# Substitutions in a nanobody against a PadR family regulator

The surface that this nanobody covers lies on a PadR family transcriptional regulator from Ignisphaera aggregans. It takes in parts of two helices, the loops beside them and nearby strands, mixing nonpolar side chains with charged and polar groups.

Target sequence: MSSSKALRRLLRKLTVEILWIYVVRVLMSFGPMRAYEIKKKISEVFELRVPTITVYTVIYRLCNEGLLESVRIGAEVMYRVTDKGVEEFAKALEFLDKTISKLKQ

Starting nanobody: EVQLQASGGGLVQAGGSLRLSCAASGRTGFLAVMAWFRQAPGKEREFVTAISWSDGITSYTDSVKGRFTISRDNAKNTVYLEMNSLKPEDTAVYYCATGYNRDPETFSREDAYQYWGQGTQVTVSS

Structure prediction before any mutation:
């Protein structure tokens, strides 16, 4: 079943363009993990199939913005959410919740 | 930012009871869990209990099972800890904590919580 162009654009925008929210969500929910584990958790929890390069690109950008940081745990490089990342995530969820509420009025 | 205010501590004799409360304020809308940790003098802070905000699933460390009960009041953004049959070993500063961790496997992990209260002293005399 095909959907309208407008709806397809919405679905792409709410998955690919805001992938950072899903990345931060899984790291906050499950603790620090490696990049490939982040992709796996996103697929398991949200049933989103996202290319590996796309997930890694988002992780890189979040680190550059200071929303994530890399940490060495044993021999592995893992990623965790910073205080700034937690606060930006909370603001994003508040915005989305308010937006949905207004759209349903 | 989320702020936590813990209260209800005090001095009680062994076998007695206390009720602690922890009220959350600020940006609380998507908090996933509230927990209690405690730290006795000269010891590491340890997990006591947690409650999931959405479904009410609870977790308890073994030493408090059957004696402590955690409950929540979502309308007041507050959790309560009923402590019964208190022992001198329960003497500690009790800290409430909250965050966005939704996996019960993380509830006992101190590093999974983003916001912490100032603590309230519980002293149990023999």
């Amino acid at each position: 079943m095909s959907s309208s162009k407008a709806l397809r654009r919405l679905l792409r925008k709410l998955t690919v363009e805001i992938l950072w929210i899903y990345v931060v969500r899984v790291l906050m929910s499950f603790g620090p993990m490696r990049a490939y584990e982040i992709k796996k958790k996103i697929s398991e929890v949200f049933e989103l199939r996202v290319p590996t390069i796309t997930v890694y690109t988002v992780i890189y950008r979040l680190c550059n913005e200071g929303l994530l940081e890399s940490v060495r745990i044993g021999a592995e490089v893992m990623y965790r959410v910073t205080d700034k990342g937690v606060e930006e995530f909370a603001k994003a969820l508040e915005f989305l919740d308010k937006t949905i509420s207004k759209l349903k009025q | 930012e989320v702020q936590l205010q813990a209260s209800g501590g005090g001095l009680v004799q062994a076998g007695g009871s206390l009720r602690l409360s922890c009220a959350a304020s600020g940006r609380t809308g998507f908090l996933a869990v509230m927990a209690w940790f405690r730290q006795a003098p000269g010891k590491e802070r340890e997990f006591v209990t947690a409650i999931s905000w959405s479904d009410g699933i609870t977790s308890y460390t073994d030493s408090v099972k059957g004696r402590f009960t955690i409950s929540r009041d979502n309308a007041k953004n507050t959790v309560y800890l009923e402590m019964n049959s208190l022992k001198p070993e329960d003497t500690a500063v009790y800290y409430c904590a909250t965050g966005y961790n939704r996996d019960p496997e993380t509830f006992s992990r101190e590093d999974a919580y983003q916001y912490w209260g100032q603590g309230t002293q519980v002293t149990v005399s023999s």

All structures and effects described here came from computer prediction, and real binding may differ. Residues are numbered sequentially along each chain, with no antibody numbering scheme.

Each candidate was made from, and compared with, the best design so far, called the reference. The first reference was the starting nanobody, which the model could not place on the target with confidence.

## Y100E

Replacing the binder's Tyr100 in CDR3 with glutamate was predicted to weaken binding. The substitution traded a broad aromatic ring for a negative charge, but neither version had a reliable pose, so no particular contact could be blamed.

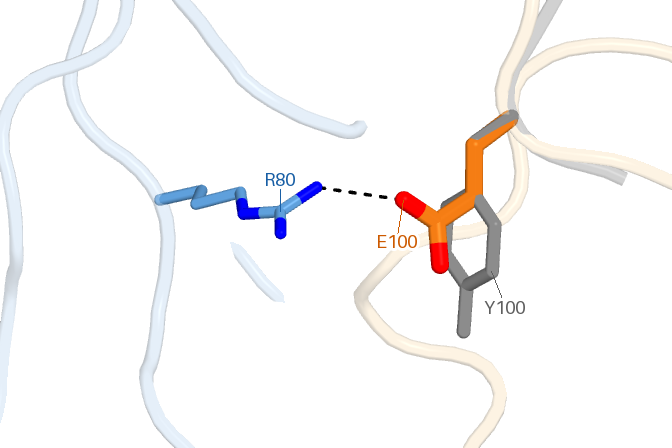
Y100E near target Arg80, with the old side chain in gray, the new one in orange and target residues in blue. Each close-up shows one of several predicted models, with close polar atoms joined by dashes; only those that persist from model to model count as bonds in the text.

## R27Q

Glutamine in place of the binder's Arg27, in CDR1, left predicted affinity about the same. The side chain lost its charge while staying long and polar. The nanobody's placement remained uncertain, and arginine was kept.

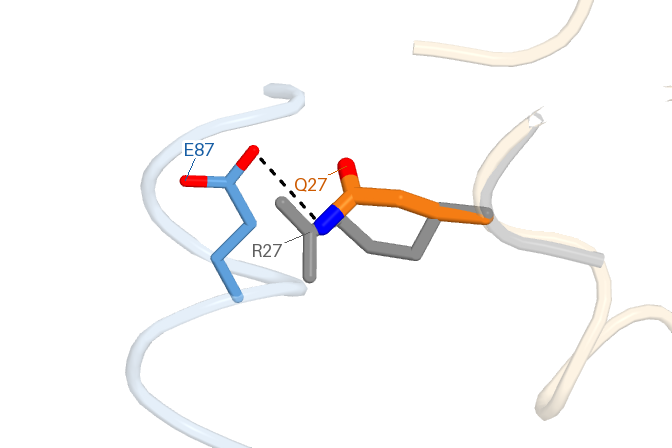
R27Q near target Glu87, with the old binder laid onto the new pose.

## Y100R

With arginine at binder position 100, predicted affinity was lower, and there was still no dependable pose. Charges of both signs had now fared worse than tyrosine, suggesting that the ring or its neutrality mattered.

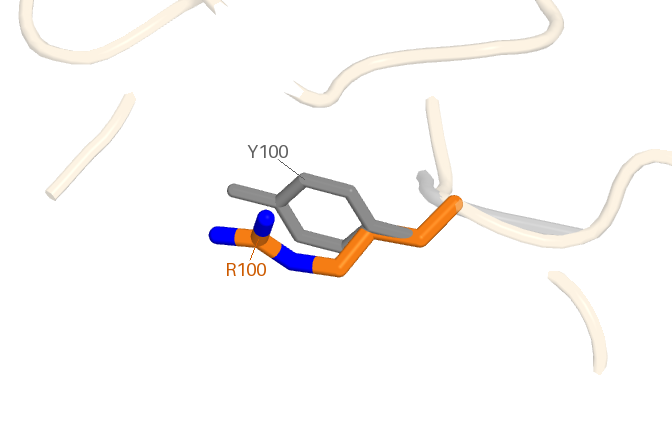
Y100R, with no target residue close enough to be drawn.

## D111L

Changing the binder's Asp111 in CDR3 to leucine was predicted to improve binding. A credible pose emerged, in which Leu111 rested against target Ile73 and its backbone formed a hydrogen bond to target Arg80.

Leucine can bury nonpolar surface against an isoleucine, whereas aspartate is costly to pull out of water, which plausibly explains the gain. This candidate became the reference.

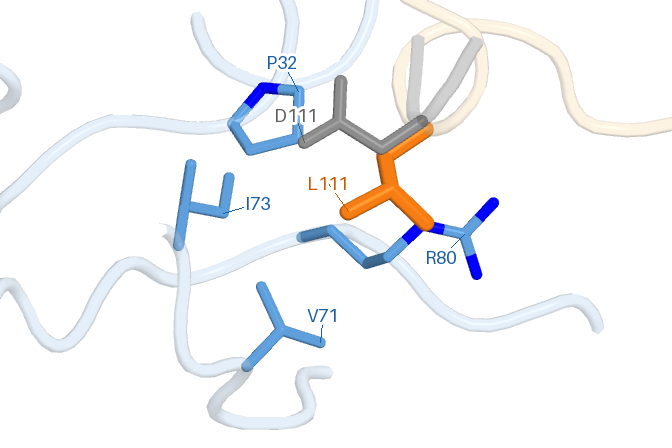
D111L among target Pro32, Val71, Ile73 and Arg80.

## R102D

Aspartate in place of the binder's Arg102, in CDR3, brought a large predicted loss. Arg102 had made a backbone-to-backbone hydrogen bond with target Ser29, while its positive charge sat close to that of target Arg25.

Reversing the charge might have relieved the repulsion, yet the model could no longer settle on a pose. The old contacts did not explain this. One possibility is that placing Asp102 beside the binder's own Asp103 disturbed the loop.

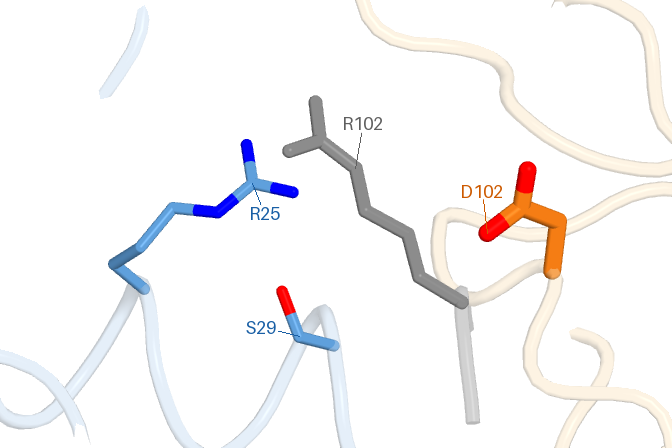
R102D beside target Arg25 and Ser29.

## N101Y + A112N + Y113W

This candidate, with three CDR3 substitutions, was predicted to bind much worse. In the reference, binder Asn101 had been hydrogen bonded to target Met28 through their backbones, Ala112 had grazed target Gly31 and Pro32, and the backbone of Tyr113 had bonded to target Arg80.

No reliable pose remained. All three replacements were larger, so crowding was possible, but their effects could not be separated.

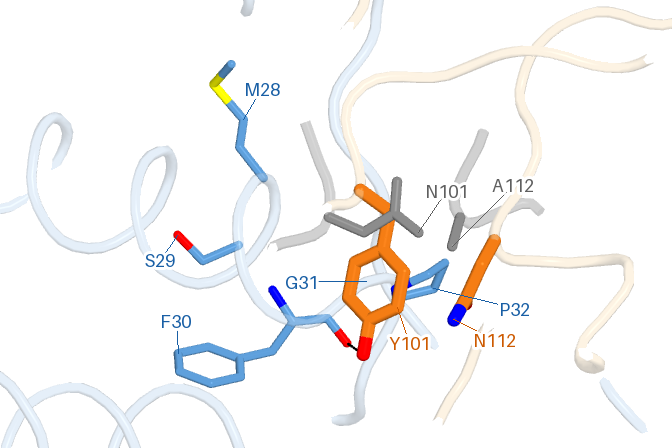
N101Y and A112N along target Met28, Ser29, Phe30, Gly31 and Pro32.

## D103R

Arginine at binder position 103, in CDR3, made little difference to predicted affinity. Asp103 had lain against target Phe30 and shared a backbone hydrogen bond with target Ser29. The longer Arg103 kept the Phe30 contact and reached target Val45, but lacked that bond.

Hydrogen bonds also disappeared from binder Arg102 to target Ser29, Arg109 to Pro32, and Leu111 to Arg80. The added packing may have offset these losses. The reference stayed unchanged.

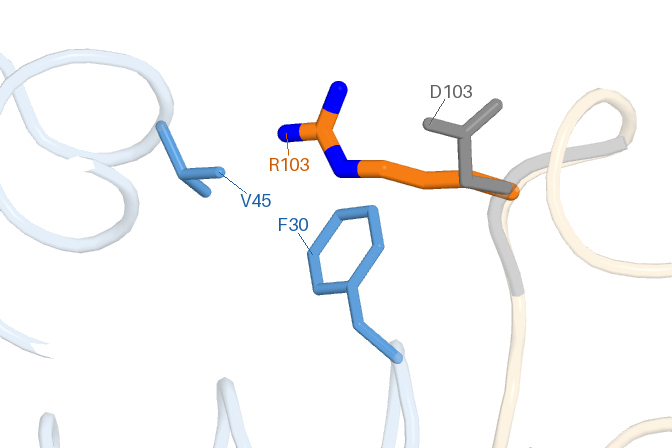
D103R near target Phe30 and Val45.

## F30L + R102D + D103R

Combining F30L in CDR1 with R102D and D103R in CDR3 was predicted to strengthen binding greatly. Binder Asp102 formed a salt bridge with target Arg25, replacing the like-charge pairing. It kept the backbone bond to target Ser29 and added further hydrogen bonding and packing there. Binder Arg103 lay against target Phe30.

In CDR1, the binder's own Phe30 had touched target Ala90 and Leu93, whereas Leu30 sat against Phe89 and Ala90. Elsewhere, binder Tyr115 gained a hydrogen bond and packing with target Asp83, while Leu111 and Tyr113 lost their backbone bonds to target Arg80.

Alone, R102D had been a large predicted loss and D103R neutral, so the effects depended on context. Arg103 may have made Asp102 tolerable by removing the adjacent negative charge, but F30L was never tested separately and its share is unknown. All three were carried into the new reference.

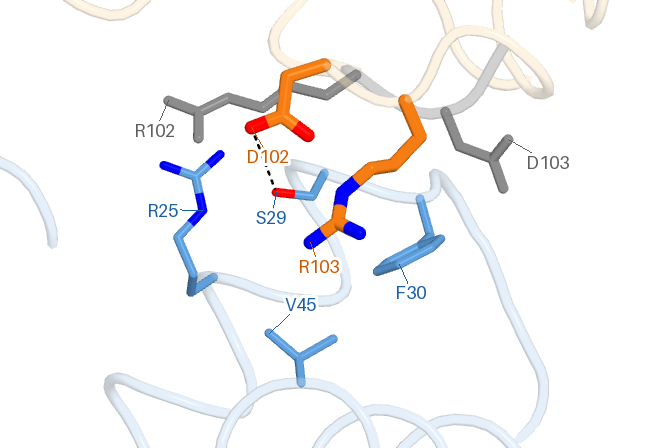
R102D and D103R with target Arg25, Ser29, Phe30 and Val45.

## T106Y + R109N + L111F

Predicted affinity was far lower with these three CDR3 substitutions. Binder Tyr106 lay against target Phe30, as threonine had, and Phe111 contacted target Pro32 as well as Ile73. However, Arg109 had been hydrogen bonded to the backbone of target Phe30 and Pro32, and the shorter Asn109 only brushed Phe30. Binder Tyr115 also stopped packing against target Asp83.

The lost arginine bonds were a plausible cause, although the two new rings could also have contributed.

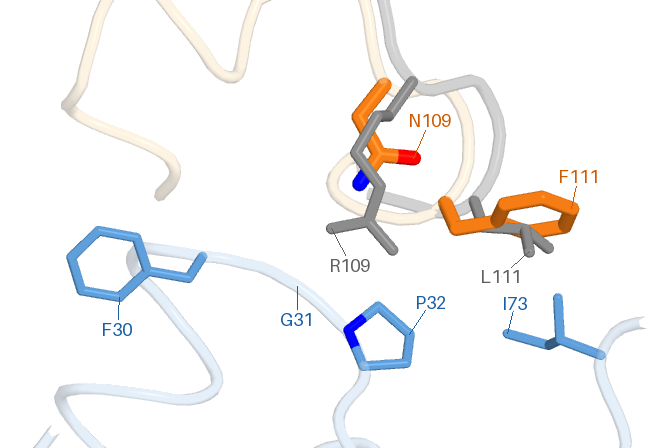
L111F and R109N near target Phe30, Gly31, Pro32 and Ile73.

## Y100R + D102E + Y115F

Together, these CDR3 substitutions were predicted to impair binding severely, and the pose became uncertain. Each altered a contact residue. Arginine replaced the binder ring that had rested on target Met28 and Val86. Glutamate lengthened the acidic side chain paired with target Arg25, and phenylalanine removed the hydroxyl available to bond with target Asp83.

Y100R had already been unfavorable alone in the starting design, so the other two could not be judged from this result.

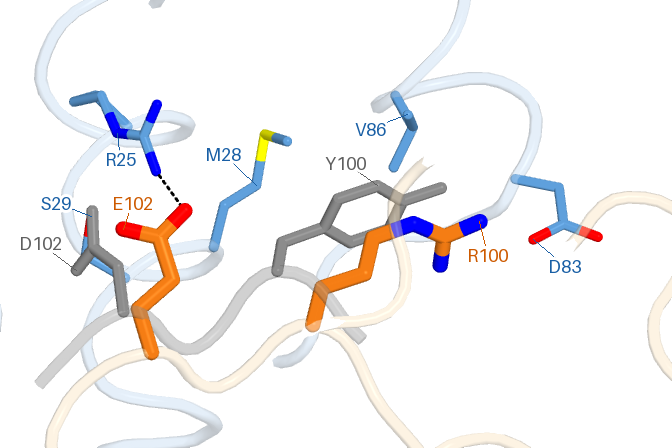
Y100R and D102E with target Arg25, Met28, Ser29, Asp83 and Val86.

## Y100D

The candidate with aspartate at binder position 100 was predicted to bind far worse and could not be placed reliably. Tyr100 had covered the nonpolar side chains of target Met28 and Val86. A short, charged group would be a poor substitute on that patch.

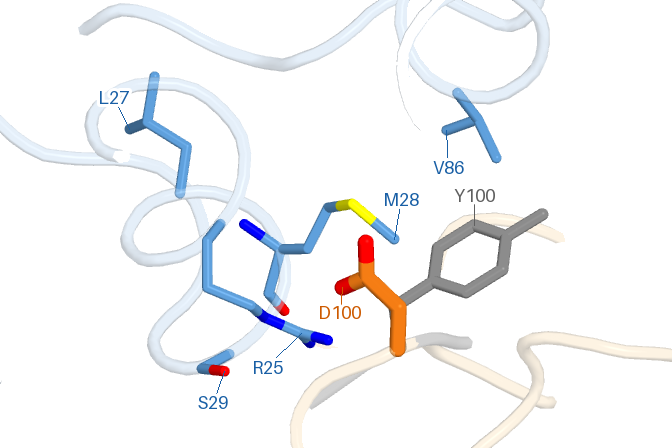
Y100D laid onto the earlier pose, near target Arg25, Leu27, Met28, Ser29 and Val86.

## R109D

Turning the binder's Arg109 into aspartate caused a large predicted loss, with no trustworthy pose left. Arginine can donate hydrogen bonds to backbone carbonyls, such as those of target Phe30 and Pro32. Aspartate has neither the donors nor the reach, which probably mattered here.

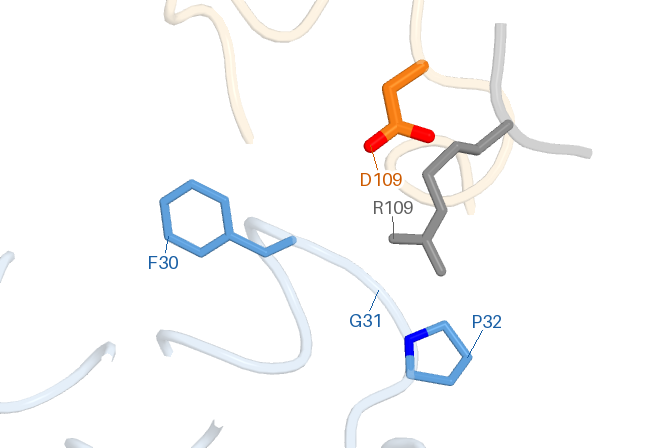
R109D beside target Phe30, Gly31 and Pro32.

## N101D

Aspartate in place of the binder's Asn101 was predicted to weaken binding sharply, and confidence in the pose was lost. Asn101 had bonded to target Met28 through its backbone, which aspartate shares, so that contact did not explain the result. A new negative charge next to binder Asp102 may have unsettled the loop.

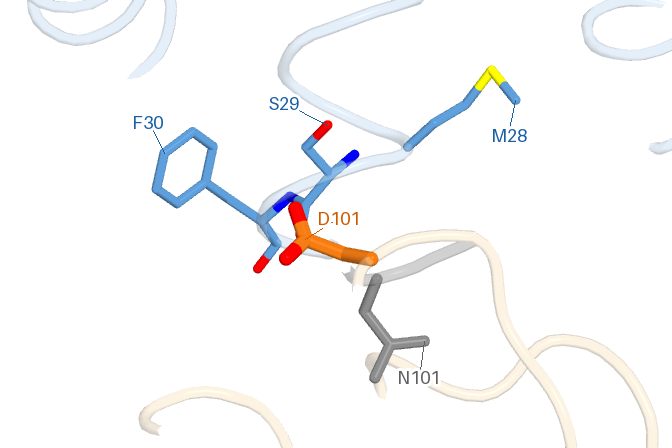
N101D laid onto the earlier pose, near target Met28, Ser29 and Phe30.

## Y100K

Lysine at binder position 100 gave a much lower predicted affinity. Lys100 made a salt bridge with target Asp83 and contacted Thr82 and Val86, but left Met28, which tyrosine had covered.

The surrounding interface shifted too. Binder Asn101 exchanged its backbone bond with target Met28 for a hydrogen bond to the Gly31 backbone. Binder Leu30 moved from target Ala90 to Asp83 and Glu87, and binder Arg27 came away from Glu87. The salt bridge apparently could not compensate for losing the ring and the arrangement it supported.

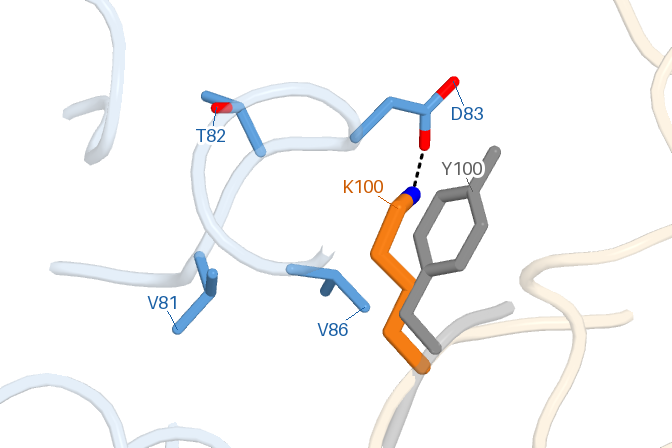
Y100K near target Val81, Thr82, Asp83 and Val86.

## Q114M

With methionine replacing Gln114 in CDR3, the nanobody was predicted to bind better. Glutamine had formed a hydrogen bond to the backbone of target Val81, whereas Met114 settled against target Val86.

A hydrogen bond at an interface often just replaces one with water, so burying a flexible nonpolar side chain against valine may have been worth more. The substitution was carried forward into the reference.

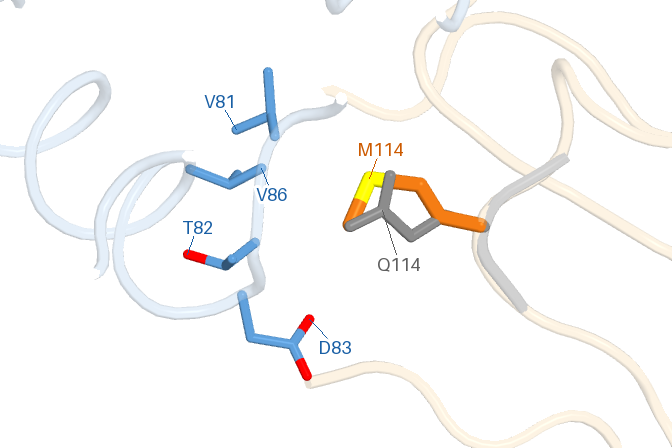
Q114M near target Val81, Thr82, Asp83 and Val86.

## A112V

Enlarging the binder's Ala112 to valine was predicted to impair binding. Alanine had only skimmed target Gly31 and Pro32, while valine pressed against target Phe30 and Gly31. Meanwhile, binder Asp102 lost its backbone bond and packing with target Ser29. The branched side chain may have nudged CDR3 out of its close fit.

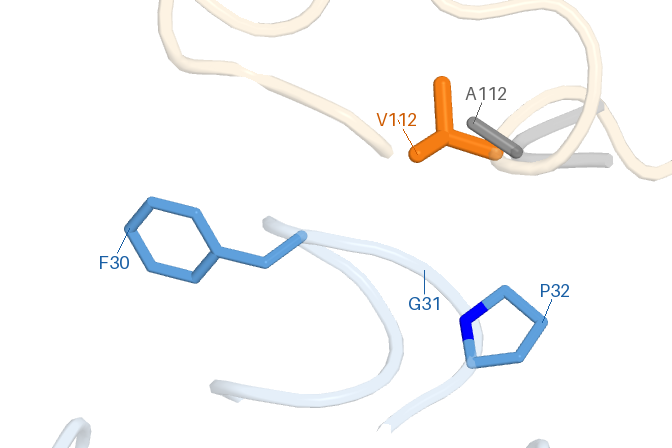
A112V beside target Phe30, Gly31 and Pro32.

## V33A

Shortening the binder's Val33 in CDR1 to alanine left predicted binding essentially unchanged, and valine was retained. Neither residue touched the target consistently. Binder Asp102 lost its backbone bond to target Ser29, and Tyr115 its packing on target Asp83, a reminder that a vanished contact need not change the outcome.

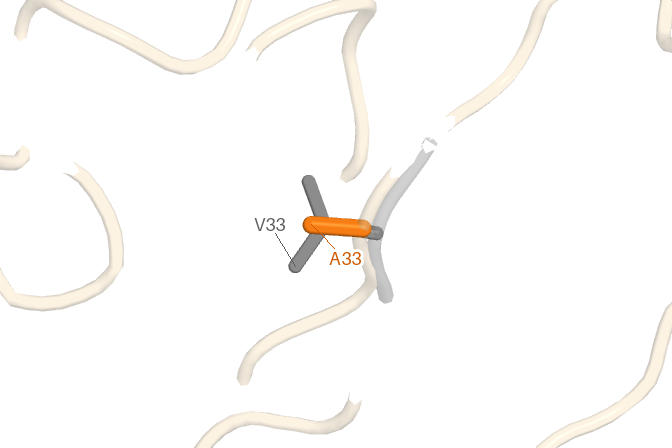
V33A, with no target residue near enough to be shown.

## R27I

Isoleucine at binder position 27 produced a large predicted loss. Arg27 had lain against target Glu87, which Ile27 scarcely reached. Binder Asp102 also lost its backbone bond and packing with target Ser29, and Tyr115 its packing on target Asp83, though similar losses had been tolerated with V33A.

A long, polar side chain probably suits this acidic neighbor better than a branched, nonpolar one. That would fit the neutral R27Q result, although glutamine was tested before there was a reliable pose.

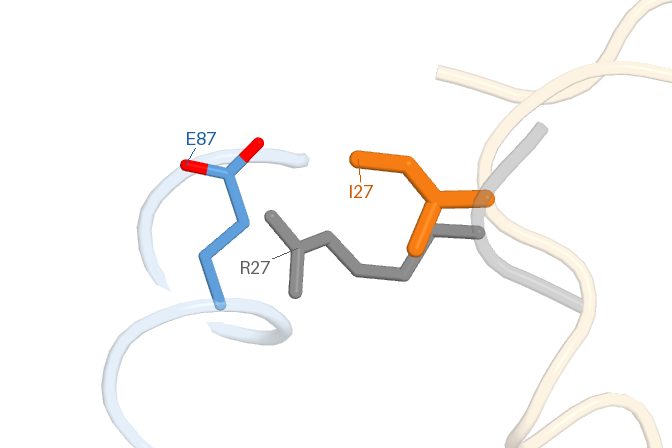
R27I near target Glu87.

## The resulting design

The best design overall was the Q114M candidate, which carried F30L + R102D + D103R + D111L + Q114M. It had a confidently modelled interface and was predicted to bind far better than the starting nanobody.

Final nanobody: EVQLQASGGGLVQAGGSLRLSCAASGRTGLLAVMAWFRQAPGKEREFVTAISWSDGITSYTDSVKGRFTISRDNAKNTVYLEMNSLKPEDTAVYYCATGYNDRPETFSRELAYMYWGQGTQVTVSS

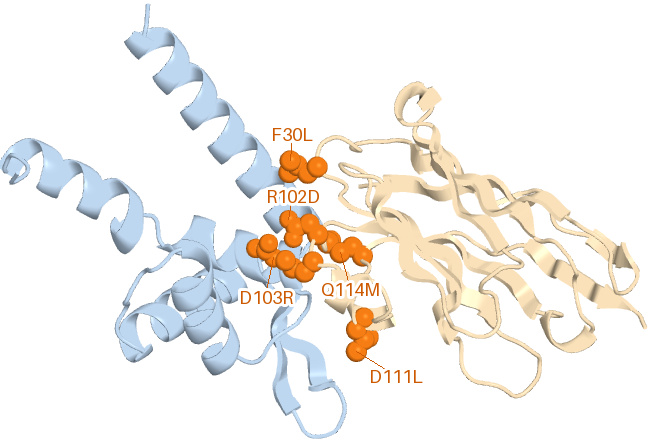
The whole final complex, with the target in pale blue, the binder in pale orange and side chains that differ from the start as orange spheres.

## What this target wants from a binder

The predictions favored nonpolar cover for the target's nonpolar patches, supplied mostly by CDR3: binder Tyr100 on target Met28 and Val86, Met114 on Val86, and Leu111 on Ile73. From CDR1, Leu30 covered target Phe89 and Ala90, while a long, polar Arg27 lay against Glu87.

Along the target's stretch from Arg25 to Pro32, they favored a close polar fit. Binder Asp102 paired with Arg25 and bonded to Ser29, but was favorable only in the company of Arg103 and Leu30. Neutral Asn101 held the Met28 backbone, Arg109 bonded to the Phe30 backbone, and Arg103 and Thr106 packed against that same target residue. Nearby, binder Tyr115 hydrogen bonded to target Asp83.

The predictions argued against a charge of either sign at binder position 100, aspartate at 101 or 109, isoleucine at 27, and added bulk at 112. Neither a new salt bridge nor extra packing ensured a predicted gain when the surrounding fit was disturbed.